Interviewer: The target is the PTS EIIA type-4 domain-containing protein from Holdemania, possibly one domain of it: MITKLSIMALKRTNGKRNNVKYLIASHGEYAAGLASAVRRLAGENPDVTALCAYTDEVPLETHMQKIMAGHEAETWIIMTDLLGGSVNQYMMRSLLKPNCHLLTGVNLELILNVLKLEETDDLAADLQRCVSEAQNRICYVNSIIQKKGSES

The starting minibinder is: MTEDERKRAAADAVAAELLERAEELIDRFQAPDATEAQMREAIRQYDALAARHERRVEGIGFEEALEEFREYAARQRGVFERSMPLKLNSGR

Modelled complex:
């Protein structure tokens, strides 16, 4: 049975990696595809939930309530597809709680970086680093090959 | 339970009430047809709520909990205020 949680106590413990929950949320089936790729690449079965918005008649709010039921106190890392898109905009409400973290522009590099994080005292800083590193992996490979050929 | 622990739990309960009210406000903020004026009104309503709840936390008389509450309320306000440009500018 899940009892009422102390919101400011969640802030004081936010950053502990025990029982971290991962949500990928997308327009359409993109989240399911990412979750499938993660299972293939990670070698284990990380507890990653995919929310594929607008693929059925169930409101997004109802899907979210079902996903979070019984896990409201856990640390949530939510990863959405498009900054400012309707899925991302809806998920902004999660930031009213200190135990929720929201990333957007999700791709496979970002998810894999996030899943590799170890327990830390500063999860926000770690997530910012995950984002920066994933951004560096989005590149025009032709430029890399041309420049690397002259250096290496 | 120590006196400080009891006061901290009381402040946490006030913060939980503010969260419930903020969740009601954000429903209006996130309505598909919400205008900028309506979003700004929700922020104004949030400020009034936060001020009332802050006075309740001040009355508890535990300075550390009051500071934590102010920080929490500022975070919630930032959700409304800083997400508005993203919604208005997204085009999606």
């Amino acid at each position: 049975m899940i009892t009422k949680l102390s919101i400011m106590a969640l802030k004081r413990t936010n950053g502990k990696r025990n029982n971290v929950k991962y949500l990928i949320a997308s327009h359409g089936e993109y989240a399911a595809g990412l979750a499938s790729a993660v299972r293939r690449l990670a070698g284990e079965n990380p507890d990653v939930t995919a929310l594929c918005a607008y693929t059925d008649e169930v409101p997004l709010e109802t899907h979210m309530q079902k996903i979070m039921a019984g896990h409201e106190a856990e640390t949530w890392i939510i990863m959405t597809d498009l900054l400012g898109g309707s899925v991302n905009q809806y998920m902004m409400r999660s930031l009213l709680k200190p135990n929720c973290h929201l990333l957007t522009g999700v791709n496979l590099e970002l998810i894999l970086n996030v899943l590799k994080l170890e327990e830390t005292d500063d999860l926000a800083a770690d997530l910012q680093r995950c984002v920066s590193e994933a951004q560096n992996r989005i590149c025009y490979v032709n430029s890399i090959i041309q420049k690397k050929g002259s250096e290496s | 339970m120590t006196e400080d622990e009891r006061k901290r739990a009381a402040a946490d309960a006030v913060a939980a009430e503010l969260l419930e009210r903020a969740e009601e406000l954000i429903d209006r903020f996130q309505a598909p047809d919400a205008t900028e004026a309506q979003m700004r009104e929700a922020i104004r309503q949030y400020d009034a709520l936060a001020a009332r709840h802050e006075r309740r936390v001040e009355g508890i008389g535990f300075e550390e909990a009051l500071e934590e509450f102010r920080e929490y309320a500022a975070r919630q306000r930032g959700v409304f205020e800083r997400s508005m440009p993203l919604k208005l500018n997204s085009g999606r």

Designer: Every structure here, and every gain, loss or tie, is a computational estimate rather than a measurement.

Interviewer: The first design changes binder Ile26 to Ser, in helix 1, where isoleucine rests against target Arg93 and Leu96. How does it compare with the start?

Designer: It is predicted to bind far worse, with no reliable placement on the target. Small, polar serine probably leaves Leu96 poorly covered. The start remains the template, our best design so far.

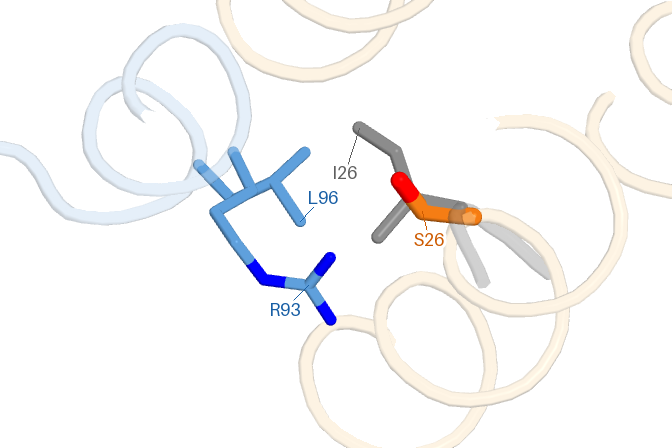
Ile26 to Ser overlaid on the earlier pose, with the old side chain gray, the new one orange, and target Arg93 and Leu96 blue. In every panel, a dashed line is a polar contact in that particular model; the text goes by what most predictions agree on, which may be fewer bonds.

Interviewer: Binder Val79, in helix 3, contacts target Leu95 and Leu96. With Val79 to Phe, do we lose affinity?

Designer: Yes, predicted affinity falls sharply, and the docking becomes uncertain. Phenylalanine is also hydrophobic, so its bulk is the likely problem.

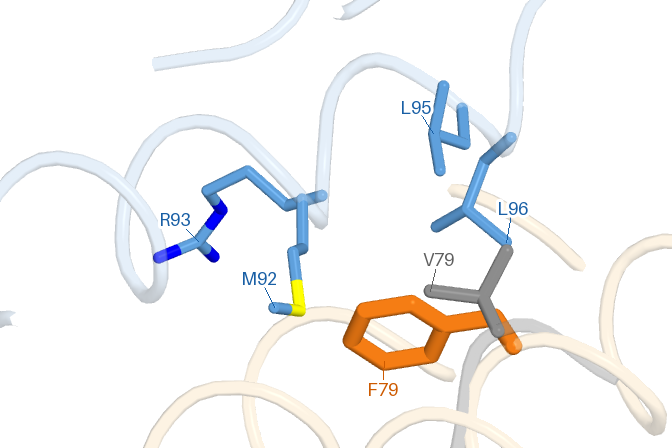
Val79 to Phe, with target Met92, Arg93, Leu95 and Leu96.

Interviewer: Binder Arg75, in helix 3, hydrogen-bonds to target Leu95's backbone, and loop residue Ser90 to target Gly84's. Do Arg75 to Ile and Ser90 to His together strengthen binding?

Designer: No, modelled binding is much weaker, with no trustworthy arrangement. Isoleucine's side chain cannot hydrogen-bond, and histidine may crowd the glycine, but either could be responsible.

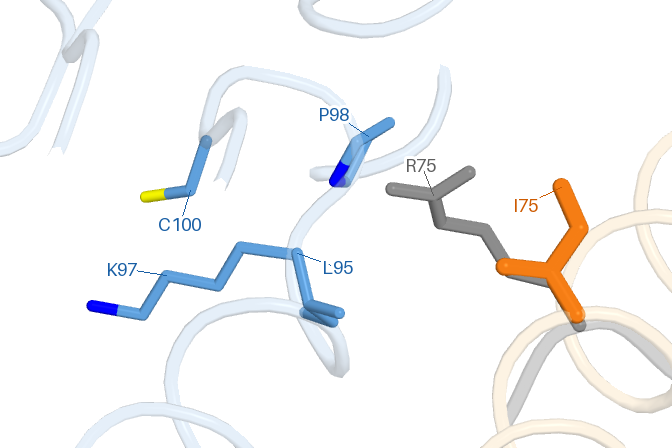
Arg75 to Ile overlaid on the earlier pose, with target Leu95, Lys97, Pro98 and Cys100.

Interviewer: Binder Arg8, in helix 1, lies against target Arg12, positive beside positive. Does Arg8 to Asp make the association less stable?

Designer: No, computed stability is about the same, so the template stays. Aspartate makes no lasting contact, and binder Asp12 trades its salt bridge with target Arg12 for backbone hydrogen bonds. Losing the packing and bridge may offset any relief from repulsion.

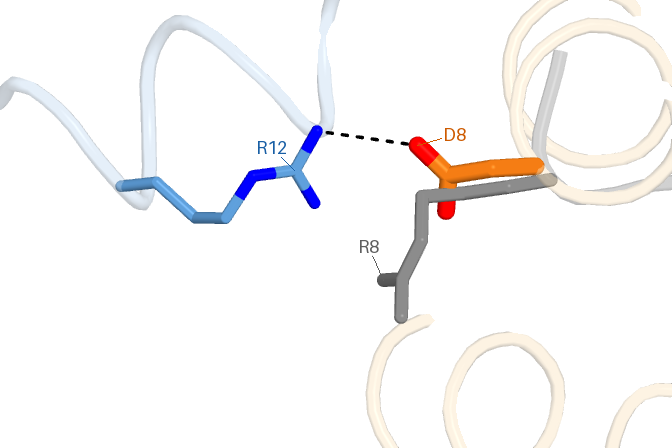
Arg8 to Asp, with target Arg12.

Interviewer: Binder Glu23, in helix 1, only grazes target Arg93, Leu96 and Lys97. How does Glu23 to Trp compare with the template?

Designer: It is expected to bind far worse, and its position is unresolved. Those faint contacts explain little, though a large ring may not fit, or negative charge may suit this positive neighbourhood.

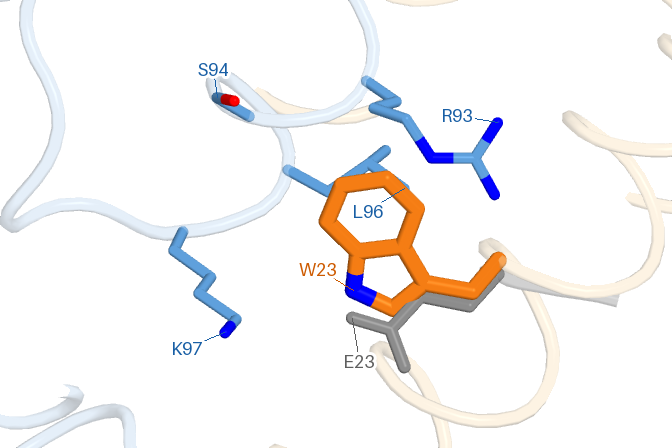
Glu23 to Trp overlaid on the earlier pose, with target Arg93, Ser94, Leu96 and Lys97.

Interviewer: Binder Glu71, in helix 3, forms a salt bridge with target Lys11. Does Glu71 to Gln cost affinity?

Designer: Yes, a great deal in the prediction, which yields no dependable complex. Glutamine has a similar shape but is neutral, suggesting that the charge matters, though not necessarily through that bridge.

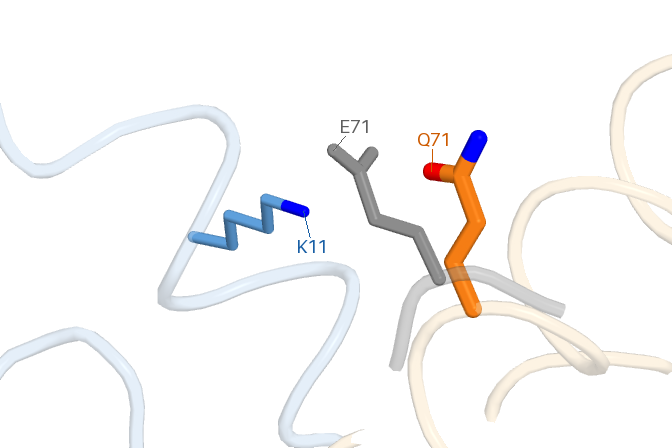
Glu71 to Gln, with target Lys11.

Interviewer: Binder Ala22, in helix 1, sits against target Leu96. Does Ala22 to Ile strengthen binding?

Designer: No, predicted binding is far weaker, with no convincing fit. A branched side chain probably needs more room than Leu96 leaves.

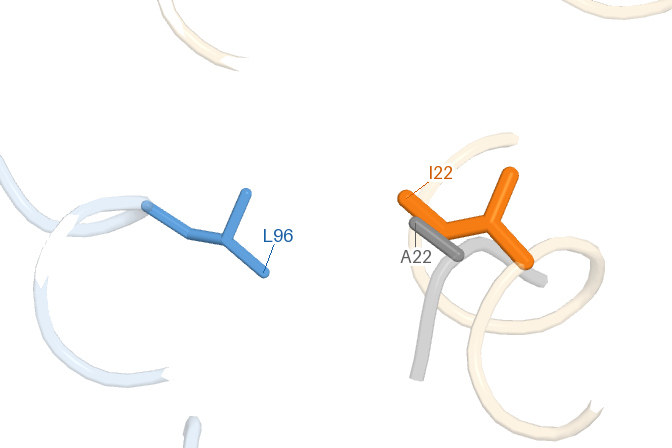
Ala22 to Ile, with target Leu96.

Interviewer: Binder Arg82, in helix 3, has no persistent target contact. Does Arg82 to Tyr destabilize the association?

Designer: No, the modelled association becomes more stable, and this is the new template. Tyrosine settles against target Met92, which binder Val79 now reaches too. Aromatic rings pair well with methionine, plausibly extending the hydrophobic interface. Some contacts disappear, including binder Glu71's salt bridge, so that bridge appears dispensable here.

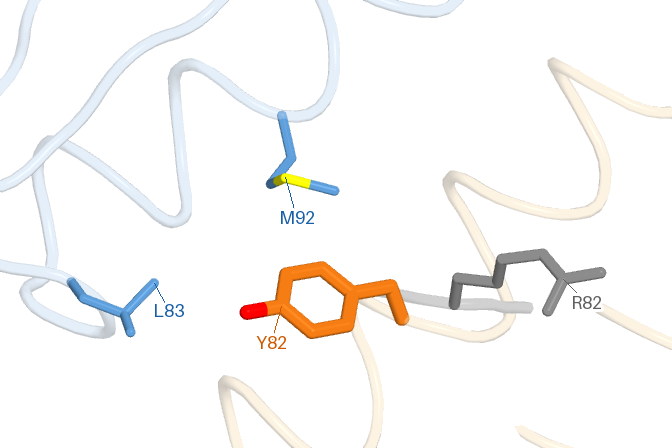
Arg82 to Tyr, with target Leu83 and Met92.

Interviewer: Binder Arg92, at the end of the terminal loop, makes no regular contact either. How does Arg92 to Phe compare?

Designer: It is predicted to bind comparably and is not kept. The ring meets target Leu82 and Gly85, and binder Glu71's bridge returns. Contacts from a potentially mobile tail may be worth little.

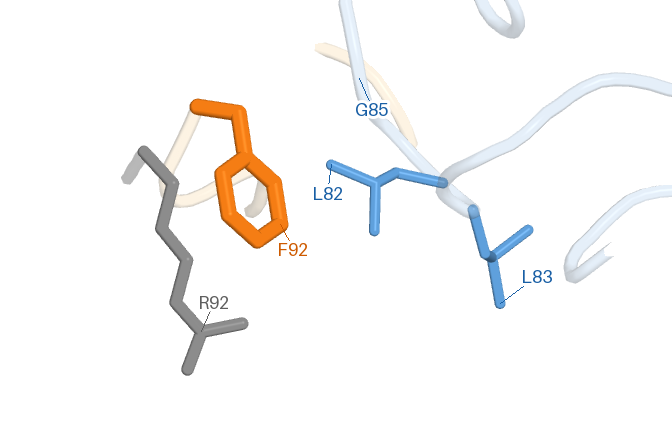
Arg92 to Phe, with target Leu82, Leu83 and Gly85.

Interviewer: In helix 3, binder Glu68 forms a salt bridge with target Arg12, while binder Gln76 touches target Leu96 and hydrogen-bonds to its backbone. With Glu68 to Arg and Gln76 to Leu, do we lose affinity?

Designer: Yes, computed affinity drops steeply, leaving the binding mode unclear. Arginine would face a like charge, and leucine cannot make that hydrogen bond. Their effects cannot be separated.

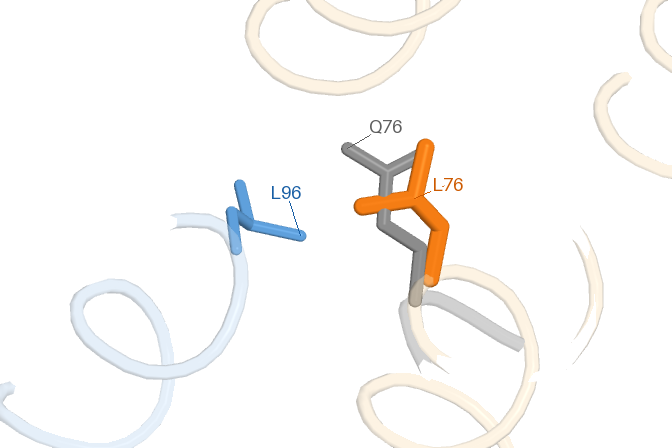
Gln76 to Leu, with target Leu96.

Interviewer: Binder Tyr72, in helix 3, contacts target Met8 and Pro98 and hydrogen-bonds to Leu96's backbone. Binder Arg75 now bonds to the backbone of target Leu95, Lys97 and Cys100 and touches Pro98. Do Tyr72 to Ile and Arg75 to Leu strengthen binding?

Designer: No, it is expected to weaken greatly, and no credible complex emerges. Both replacements remove hydrogen-bond donors, which this stretch of backbone probably needs, though neither can be blamed individually.

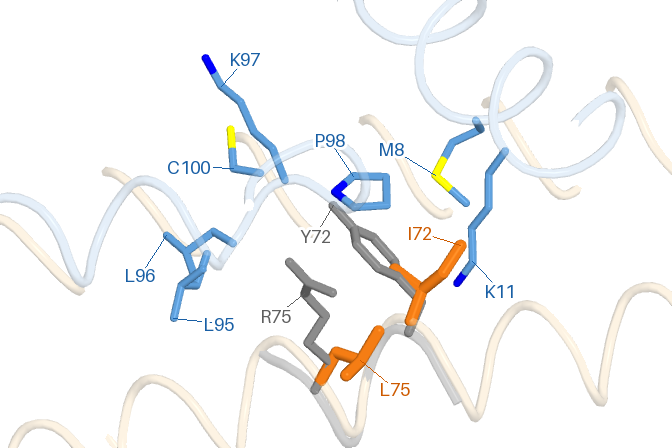
Arg75 to Leu and Tyr72 to Ile overlaid on the earlier pose, with target Met8, Lys11, Leu95, Leu96, Lys97, Pro98 and Cys100.

Interviewer: Binder Ala16, in helix 1, touches target Lys4. Does Ala16 to Arg make the association less stable?

Designer: No, predicted stability hardly changes, and the template stands. Arginine merely brushes target Lys4, Leu5 and Ile7, while binder Asp12 again swaps its bridge for hydrogen bonds. There seems to be room here for a long side chain.

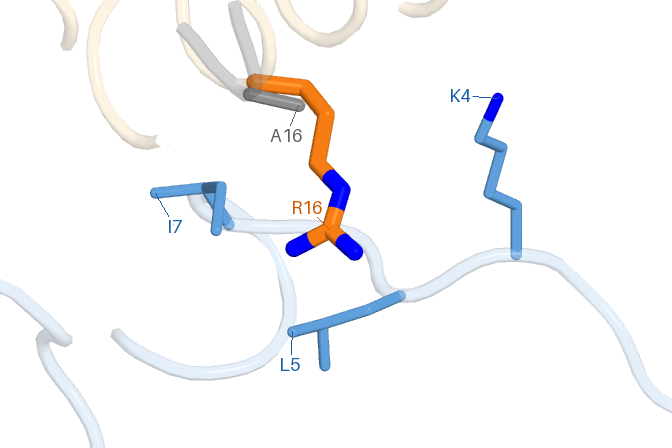
Ala16 to Arg, with target Lys4, Leu5 and Ile7.

Interviewer: Binder Arg8 still lies against target Arg12. How does Arg8 to Gln compare with the template?

Designer: It is predicted to bind better and becomes the template. Glutamine retains the packing that aspartate lost, while removing the like charge, which likely explains the gain. Binder Asp12 also adds a salt bridge to target Lys11, and binder Leu19 and Glu20 reach target Met8 and Lys4, respectively.

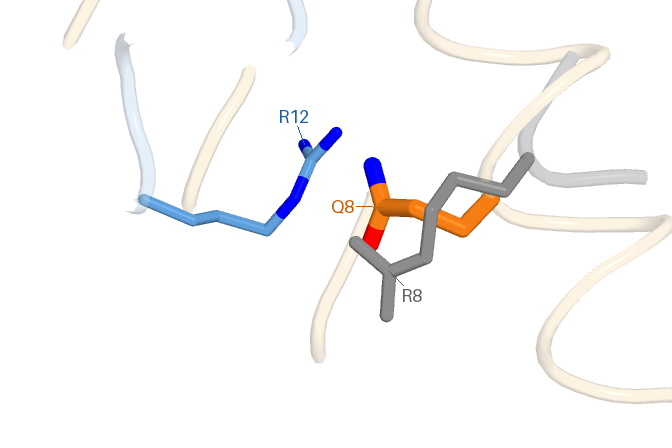
Arg8 to Gln, with target Arg12.

Interviewer: In helix 3, binder Pro85 has no stable target contact, and binder Lys87 leans on target Gln89. Do Pro85 to Tyr and Lys87 to Arg cost affinity?

Designer: No, modelled affinity rises, and both enter the template. Tyrosine finds no steady partner, arginine only skims Gln89, and binder Ser90 exchanges a hydrogen bond to Gln89 for contact with target Gly84. That hardly explains the gain. Removing proline might steady the helix, but neither replacement is tested alone.

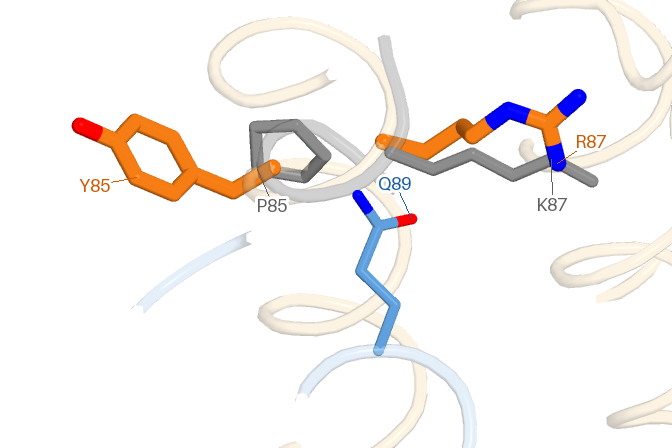
Lys87 to Arg and Pro85 to Tyr, with target Gln89.

Interviewer: Binder Arg75 still bonds to the backbone of target Leu95, Lys97 and Cys100. Does Arg75 to Tyr strengthen binding?

Designer: No, predicted binding gets weaker, so arginine stays. Tyrosine touches Leu95 and keeps that hydrogen bond but loses the others, and binder Asp12 loses its bridge to target Lys11. A hydroxyl probably cannot match arginine's spread of donors, which also fits the designs with isoleucine or leucine here.

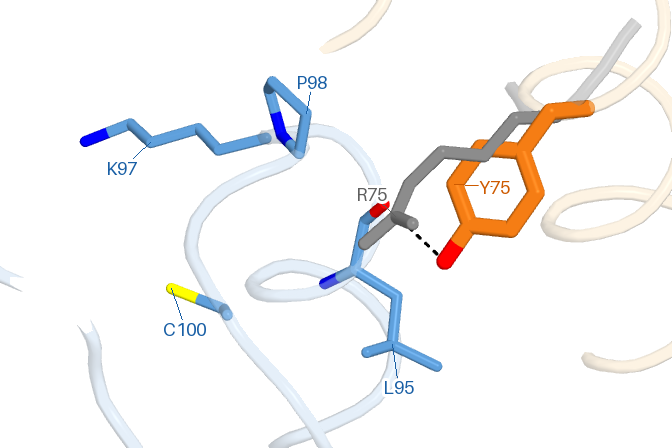
Arg75 to Tyr, with target Leu95, Lys97, Pro98 and Cys100.

Interviewer: In this template, binder Arg92 just brushes target Gly85. Does Arg92 to Phe now destabilize the association?

Designer: No, computed stability is about the same, and the template is unchanged. The ring lies against target Leu82, Gly84 and Gly85, again suggesting that packing from the tail adds little.

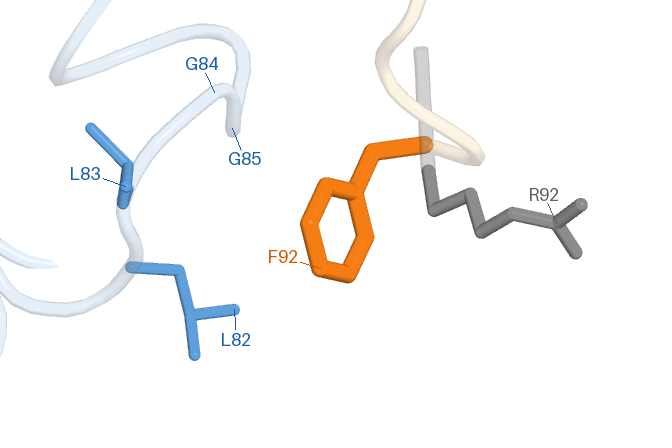
Arg92 to Phe, with target Leu82, Leu83, Gly84 and Gly85.

Interviewer: Which design is best overall?

Designer: The one carrying Arg8 to Gln, Arg82 to Tyr, Pro85 to Tyr and Lys87 to Arg. It is predicted to bind far better than the start, with a confidently modelled interface: MTEDERKQAAADAVAAELLERAEELIDRFQAPDATEAQMREAIRQYDALAARHERRVEGIGFEEALEEFREYAARQRGVFEYSMYLRLNSGR

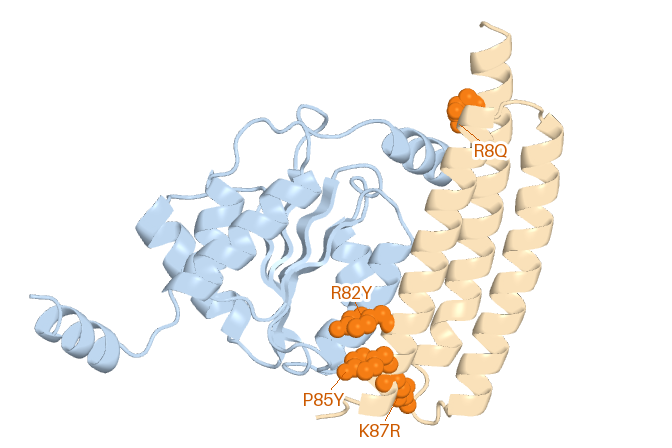
The final complex, with the target pale blue, the binder pale orange, and side chains that differ from the start as orange spheres.

Interviewer: What does this target want from a binder?

Designer: The predictions favor closely fitted hydrophobic cover around target Leu96, Leu95 and Met92. On the binder, that means small Ala22, medium-sized Ile26 and Val79, and aromatic Tyr82. They also favor hydrogen-bond donors facing the target's backbone, most clearly binder Arg75, with Tyr72 and Gln30 also bonding in the final model.

Near the target's positive Lys4, Lys11, Arg12 and Arg93, they favor keeping the binder's acidic Asp12, Glu23, Asp27, Glu68 and Glu71, alongside neutral Gln8, though only some are tested individually. Binder positions 16 and 92 tolerate the replacements tried, while Tyr85 and Arg87 are supported only as a pair.

The predictions argue against extra bulk at binder positions 22, 23 and 79, a small polar residue at 26, neutralizing Glu71, removing backbone-binding donors, and placing positive charge against target Arg12.